Minibinder design against bacteriophage lambda head decoration protein D

The target is bacteriophage lambda head decoration protein D from Sordariomycetes, or possibly one domain of it.

Target sequence: MSVSPTSQGQAAIFIPTPNYLFSASVNLGTPLAPIPLLEGGQRIVEPITGGTIGGPGFQATIEGGLAAPIVLNSGDGTKTQLAFIYAYGHAQDGSPFYLEESGIGGGPAQTTRIIMNVGGKFQALQKMYILAQPKVNEAKTLASVECYSVPTPV

Starting binder: MSEAARRKYLRAARGFAEELVRLYRFSGDEEIKRDAIDFLEDLEEEFPGDPDFERLAREARRELAEA

Co-folded model of the target and the binder:
């Protein structure tokens, strides 16, 4: 007989409140022609050509990467965008960083999660669940991204 | 910097400090405590004499000591 599952019923639901951390400004290059997907929709491919991340807890220069969302069309003409972003560069202390971002939205607004890999004085970012809200300008040359920690159950 | 930018920066600083304190209280990881103290020292150097940042740093140090 294994251990009693006394904590099985979880007494409370944890609903986290996000804490603002930092913002990013991401320069976007010329997209490739849209790539049709086998099951419908399109892959968009936009180079990341540069940018900055700024905030008291994290400052960095974005040196490159890729934004490659999937755009899905519904029968009523509305679009669903699945965000996929990868970027790299250096933090202000010289540490390299690498990030992956994925999420979903309806086009003008998206909610994403960032996995941040960085060492040095910024290494604690790797222990945070980072939620982001990217917005792309009309010309599609710049993404402005607000980033938050979402407290995990501890 | 503008007052709006300063308030946004202060909000980000508070959010980052609160997350580091929470992570330390959960884990007891002394590396996280060191990261938090280093962060607060950097803020105090960046905004010397600013009452909002001084209060933030004082409160965060208290929470770290109580954990």
């Amino acid at each position: 007989m294994s251990v009693s599952p006394t904590s099985q019923g979880q007494a409370a639901i944890f609903i986290p409140t996000p804490n603002y951390l930092f913002s990013a400004s991401v320069n976007l290059g010329t997209p490739l022609a849209p790539i049709p997907l086998l099951e419908g929709g399109q892959r968009i491919v936009e180079p990341i050509t540069g940018g900055t991340i700024g905030g008291p807890g994290f400052q960095a220069t974005i040196e490159g990467g890729l934004a490659a969302p999937i755009v899905l069309n519904s029968g009523d003409g509305t679009k669903t965008q699945l965000a996929f972003i990868y970027a790299y560069g250096h933090a202000q202390d010289g540490s390299p960083f690498y990030l992956e971002e994925s999420g979903i939205g309806g086009g003008p607004a998206q909610t994403t999660r960032i996995i941040m890999n960085v060492g040095g004085k910024f290494q604690a970012l790797q222990k945070m669940y980072i939620l982001a809200q990217p917005k792309v300008n009309e010309a599609k040359t710049l993404a402005s991204v607000e980033c938050y920690s979402v407290p995990t159950p501890v | 910097m503008s007052e709006a930018a300063r308030r946004k920066y202060l909000r980000a600083a508070r959010g980052f400090a609160e997350e580091l304190v929470r992570l330390y209280r959960f884990s007891g990881d002394e590396e996280i405590k060191r990261d938090a103290i280093d962060f607060l020292e950097d803020l105090e150097e960046e905004f010397p004499g600013d009452p909002d940042f001084e209060r933030l740093a004082r409160e965060a140090r208290r929470e770290l000591a109580e954990a």

Every structure and outcome here reflects a computed view of the interface rather than a laboratory measurement.

Step 1 makes A13H and E19F in the starting binder, the first incumbent, and is predicted to be severely damaging. In the binder's first helix, Ala13 rests on target Pro56 and Glu19 lies against target Met128 and Ser149. The variant cannot be placed reliably on the target. Either new ring may be too bulky, but their effects cannot be separated.

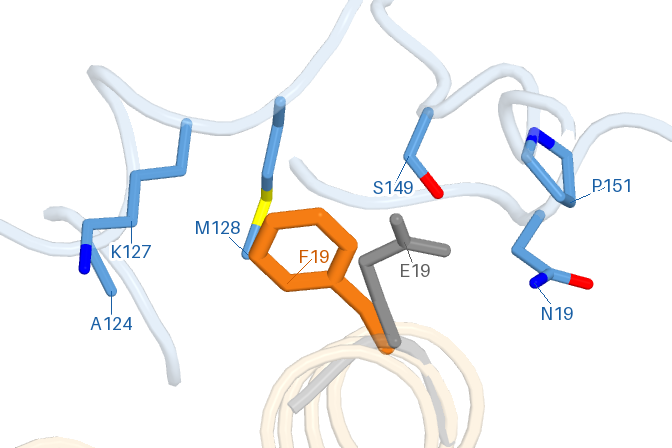
E19F, overlaid on the earlier pose near target Met128 and Ser149, with the old side chain gray, the new one orange and target residues blue. These views use one predicted model apiece and draw its polar contacts as dashes; the text counts only contacts that most of the models share.

Step 2, A12R with F16I, is expected to hurt badly. In the first helix, Ala12 sits among target Tyr20, Leu21 and Pro56, while Phe16 covers target Leu21, Gly57, Leu125 and Met128. No dependable binding mode remains. A long charged residue and a branched replacement for the ring could each fit this largely nonpolar surface poorly.

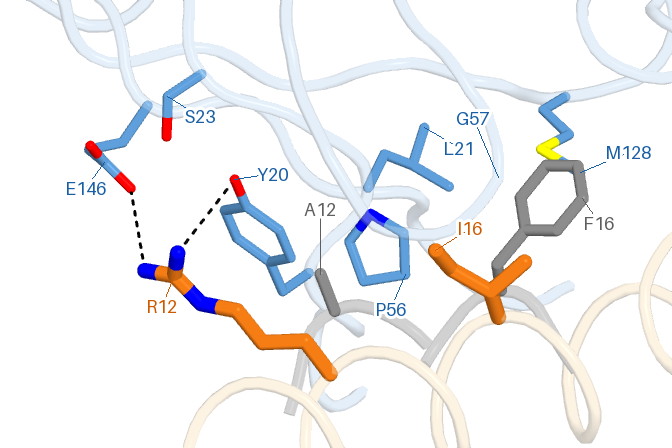
F16I and A12R with target Tyr20, Leu21, Pro56, Gly57 and Met128.

Step 3 combines R11E and D35L and is predicted to be advantageous. Binder position 11 touches target Tyr20 with either side chain. In the second helix, Asp35 had a hydrogen bond to target Gln123, whereas Leu35 lies against both Gln123 and Lys121 of the target. Leucine may suit the carbon stems of those polar residues, though neither mutation is tested alone. Both carry forward in the new incumbent.

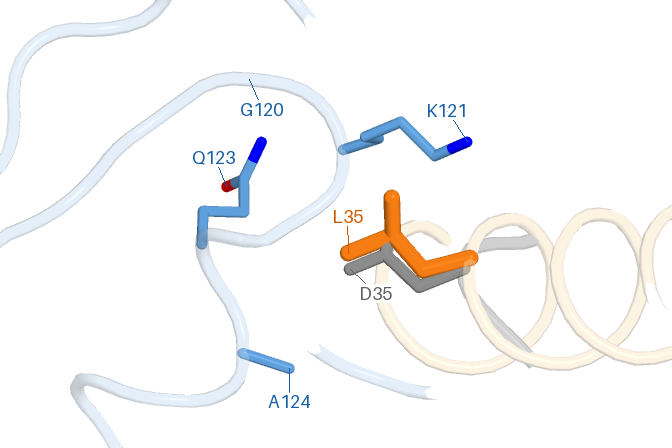
D35L with target Gly120, Lys121, Gln123 and Ala124.

Step 4 tries E11G and R22W, a pair expected to hurt considerably. Gly11 all but loses target Tyr20. Further along the first helix, Trp22 reaches target Val154 but gives up the arginine's contact with target Pro151 and its hydrogen bond to the Thr152 backbone. Binder Tyr9 also leaves target Gly55, and Ala12 leaves target Leu21. The missing bond or a helix loosened by glycine could be responsible.

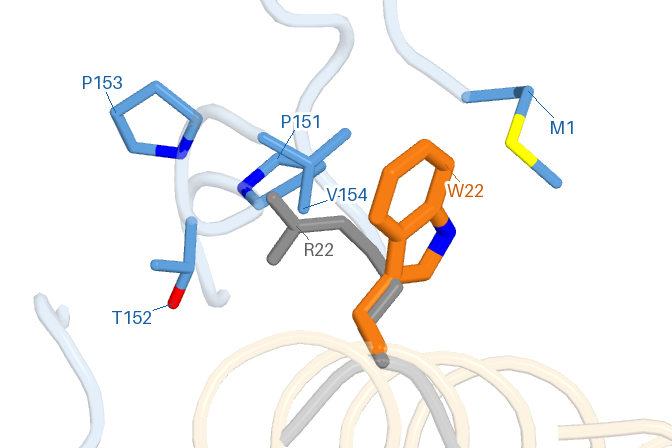
R22W with target Pro151, Thr152, Pro153 and Val154.

In step 5, Y9L and A12S are predicted to be highly damaging. Tyr9 in the first helix spans target Gly55 and Pro56, but leucine reaches only the proline. Ser12 keeps target Tyr20 and Pro56 and exchanges packing against target Leu21 for a hydrogen bond to its backbone. That bond apparently does not make up for the lost packing.

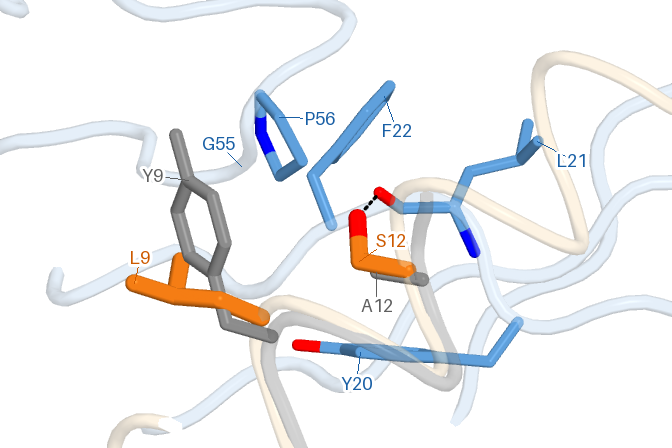
A12S and Y9L with target Tyr20, Leu21, Gly55 and Pro56.

Step 6 makes the single mutation E31R, which is expected to hurt greatly. Glu31, in the second helix, only grazes target Gln123, yet the arginine variant has no reliable placement. The contacts do not explain this. Charge reversal near the target's Lys121 and Lys127 is one possible cause.

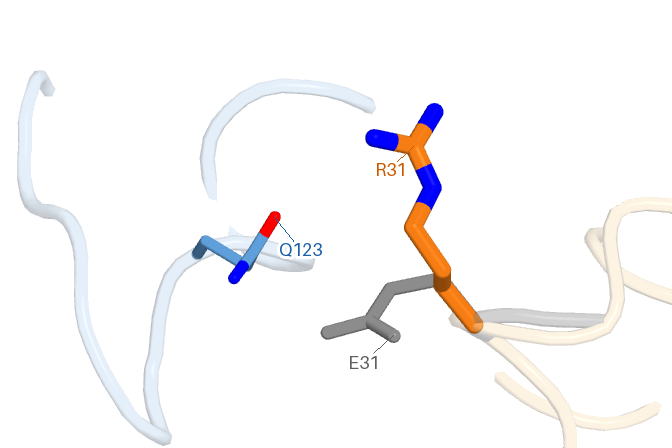
E31R, overlaid on the earlier pose, beside target Gln123.

Step 7 pairs E11R with E31Q and is predicted to be severely damaging. Two binder acids disappear, one against target Tyr20 and one near target Gln123, and the complex becomes uncertain. The starting design docked with Arg11, so suspicion leans toward the loss of charge at position 31, although this pair does not isolate it.

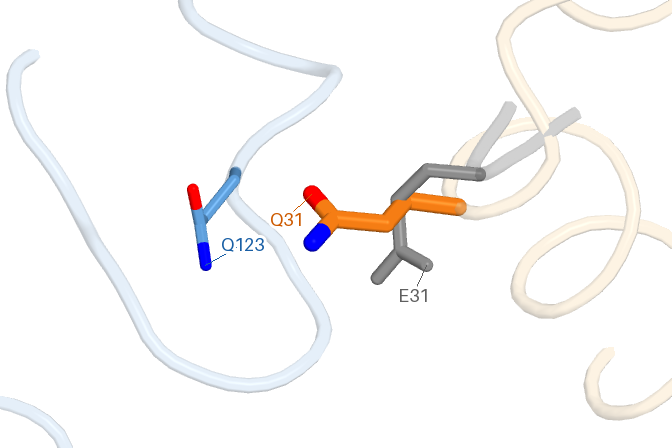
E31Q beside target Gln123.

Step 8, L43M, is predicted to be tolerated, with essentially no change. Leu43 in the second helix just brushes target Pro56, and the more flexible methionine settles against it. Meanwhile binder Phe16 loses target Leu125, so gain and loss may cancel. The incumbent keeps Leu43.

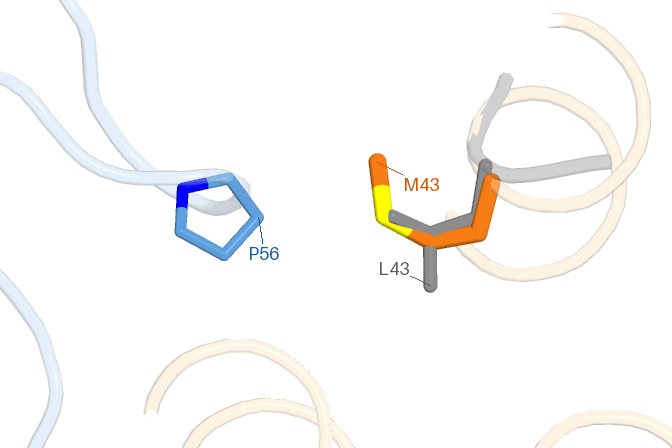
L43M beside target Pro56.

Step 9 introduces E19Y and D29E, which are expected to hurt badly. In the incumbent, Glu19 touches target Met128 and hydrogen bonds to target Ser149, and Asp29, in the loop between the helices, forms a salt bridge with target Lys127. The variant finds no convincing position. Tyrosine adds bulk and removes a charge, while glutamate lengthens the loop's acid, and either might upset the fit.

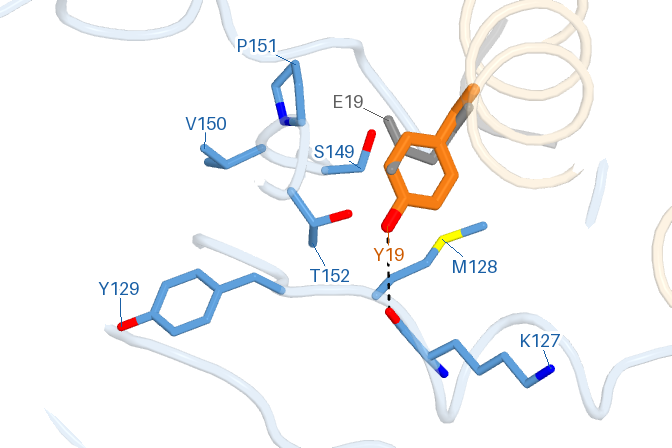
E19Y with target Lys127, Met128, Ser149 and Pro151.

Step 10 tests A12Y alone and is predicted to be highly damaging. Tyr12 still meets target Tyr20 and Pro56 but no longer Leu21. Binder Lys8 loses its packing against target Tyr20, and the distant Ile32 loses target Lys127. This suggests that alanine lets the first helix lie close, whereas a large ring displaces the binder.

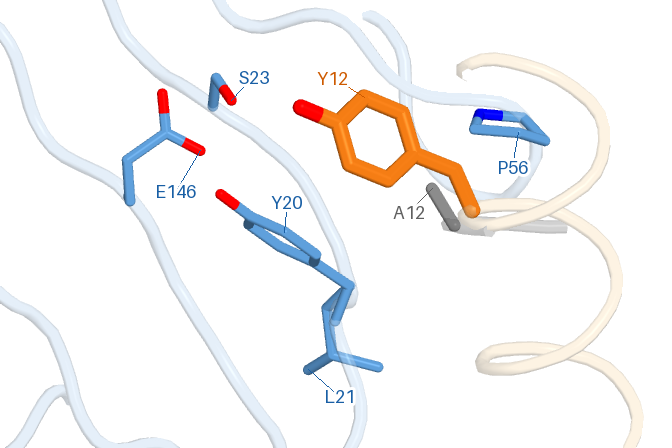
A12Y with target Tyr20, Leu21 and Pro56.

In step 11, E19N and E31Q are expected to hurt severely. Neutral amides replace the binder acids beside target Ser149 and Gln123, and no trustworthy complex emerges. Amides can still form hydrogen bonds, so charge, or the shorter reach of Asn19, may matter more than polarity alone.

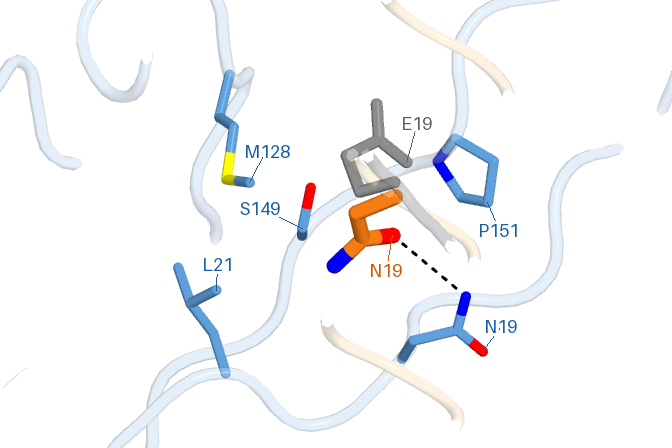
E19N with target Met128, Ser149 and Pro151.

Step 12, A12S with E18A, is predicted to be damaging. Ser12 again trades packing against target Leu21 for a bond to its backbone, while binder position 18 stays at the fringe of target Asn19. Serine is the likelier cause because its contacts change, but the removed acid may contribute.

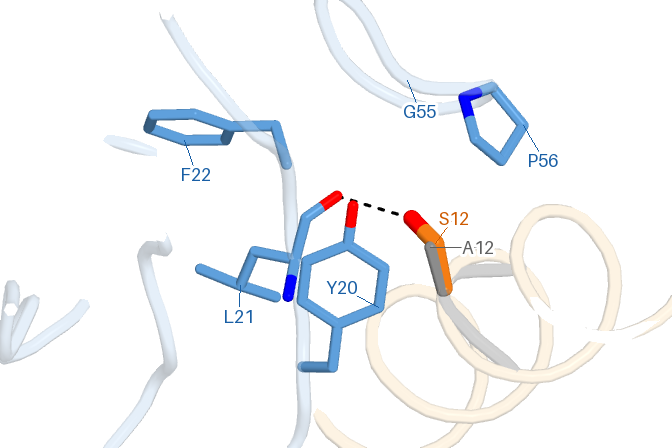
A12S with target Tyr20, Leu21 and Pro56.

Step 13 makes G15S and R22V and is expected to hurt. In the first helix, Ser15 gains a firm contact with target Asn19. Val22 touches target Thr152 and Val154 but lacks the arginine's backbone bond and its contact with target Pro151. Binder Glu19 shifts its packing from target Ser149 to Pro151 and bonds to Thr152, and binder Phe39 loses target Gly57. The rearrangement seems an incomplete substitute for Arg22, though serine's share is unknown.

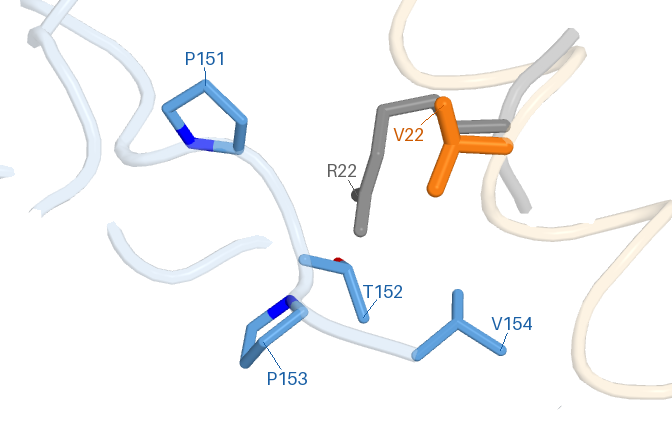
R22V with target Pro151, Thr152 and Val154.

Step 14 combines A12Y and I32Y, with a strongly damaging result predicted. Ile32 in the second helix had rested against target Lys127, and Ala12 against target Tyr20, Leu21 and Pro56. With both tyrosines the docking is unresolved. A12Y is already unfavorable alone, so this says little about position 32.

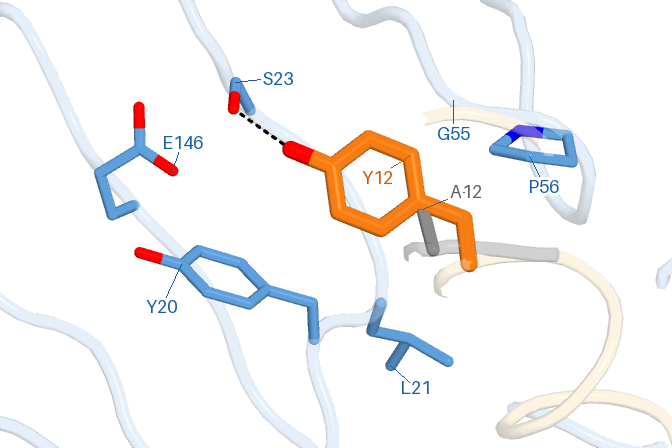
A12Y with target Tyr20, Leu21, Gly55 and Pro56.

In step 15, K8M and Y9L are expected to hurt greatly. Lys8 in the first helix lies along target Tyr20 and forms a salt bridge with target Glu146, while Tyr9 covers target Gly55 and Pro56. The variant has no clear binding mode. Methionine cannot supply the charge and leucine lacks the flat ring, so both are plausible causes.

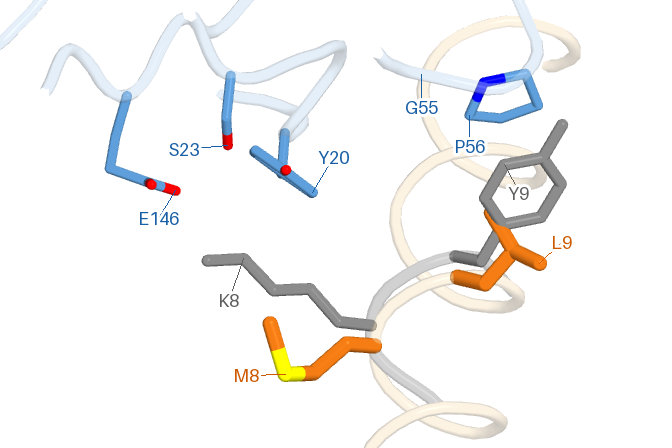
Y9L and K8M, overlaid on the earlier pose, with target Tyr20, Gly55, Pro56 and Glu146.

Step 16, Y9F with L35Y, is predicted to be severely damaging. It removes a hydroxyl from the binder ring beside target Gly55 and Pro56 and adds a large ring where Leu35 met target Lys121 and Gln123. The binder's placement is too uncertain to show which change matters.

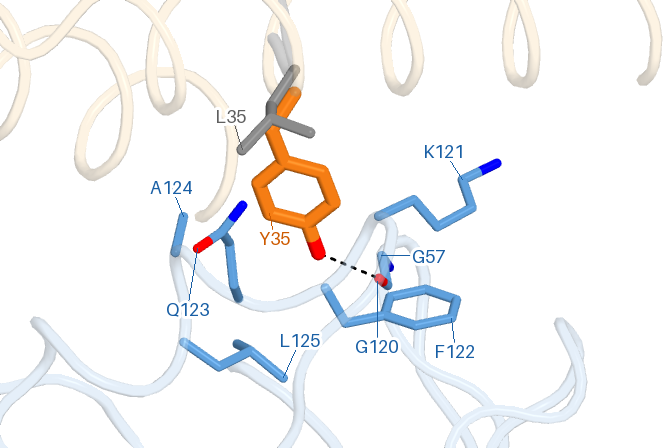
L35Y with target Lys121, Gln123 and Ala124.

Step 17 joins Y9F to E19N and is expected to hurt badly. The incumbent uses these positions to meet target Gly55 and Pro56, and target Met128 and Ser149, respectively. The variant yields no credible complex. Both mutations have appeared in other unfavorable pairs, which argues for caution without assigning blame to either.

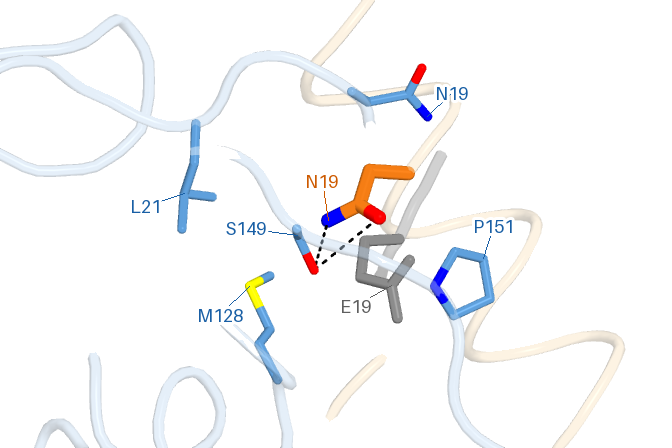
E19N with target Asn19, Leu21, Met128 and Ser149.

Step 18 makes F16Y and F26A and is expected to help. Tyr16 keeps target Leu21, Gly57 and Met128 but not Leu125, and binder Phe39 loses target Gly57. At the end of the first helix, Phe26 had no consistent partner in the incumbent, whereas Ala26 meets target Val154. A smaller residue may let that end settle, but the contacts do not clearly explain the gain. Both mutations join the incumbent.

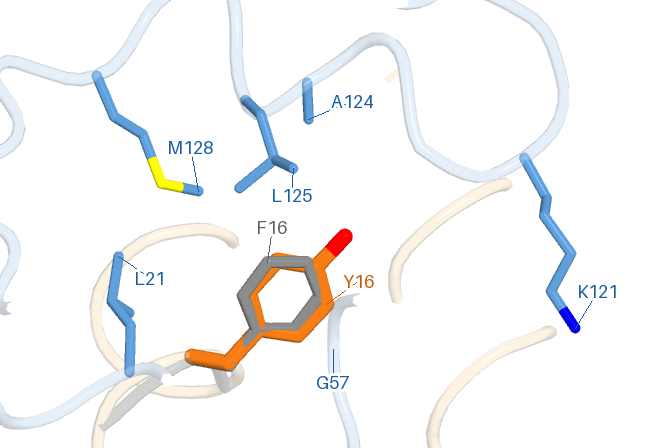
F16Y with target Leu21, Gly57, Leu125 and Met128.

Step 19 tests G15N alone and is predicted to be advantageous. Gly15 made only glancing contact with target Asn19, Tyr20 and Leu21. Asn15 lies against target Asn19 and hydrogen bonds to the backbone of target Tyr20, although binder Glu11 no longer rests on that tyrosine. The amide probably fills a gap while satisfying a backbone polar group. The mutation is kept.

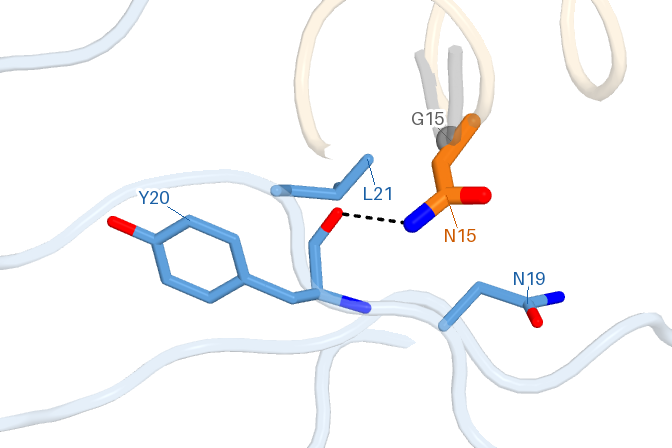
G15N with target Asn19, Tyr20 and Leu21.

The best design overall carries R11E, G15N, F16Y, F26A and D35L. Together these are predicted to be strongly advantageous over the start, and the interface is modelled with confidence.

Final binder: MSEAARRKYLEAARNYAEELVRLYRASGDEEIKRLAIDFLEDLEEEFPGDPDFERLAREARRELAEA

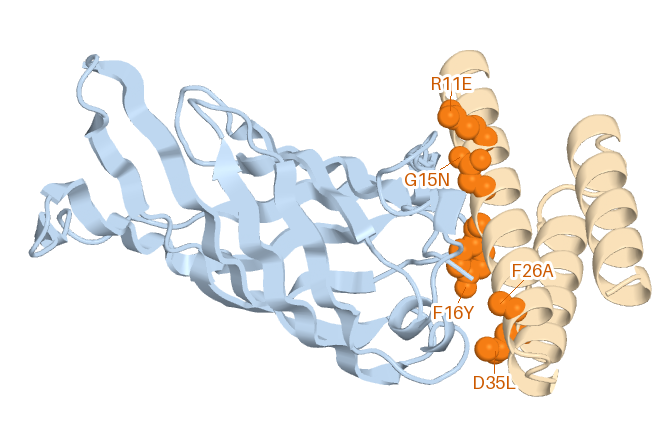
The final complex, with the target pale blue, the binder pale orange and the side chains that differ from the start as orange spheres.

The predictions favor a binder whose first helix lies close against target Tyr20, Leu21, Pro56 and Met128. That means small residues at binder positions 12 and 13, tyrosine at 9, an aromatic ring at 16, and leucines at 20 and 23 against target Met128. Asparagine at 15, reaching the target's Tyr20 backbone, is the one gain traced to a single mutation. Alanine serves at 26, and the second helix adds nonpolar contacts through Ile32, Leu35 and Phe39.

Around this core, the favored design pairs binder Lys8 with target Glu146, Asp29 with target Lys127 and Asp42 with target Lys121. It also keeps Arg22 bonded to target Thr152 and Glu19 beside target Ser149. The clearest things to avoid are a bulky residue at 12 and arginine in place of Glu31, despite that glutamate's slight contact. Replacing Lys8, Tyr9, Glu19 or Arg22 also looks risky, although that evidence comes only from paired mutations.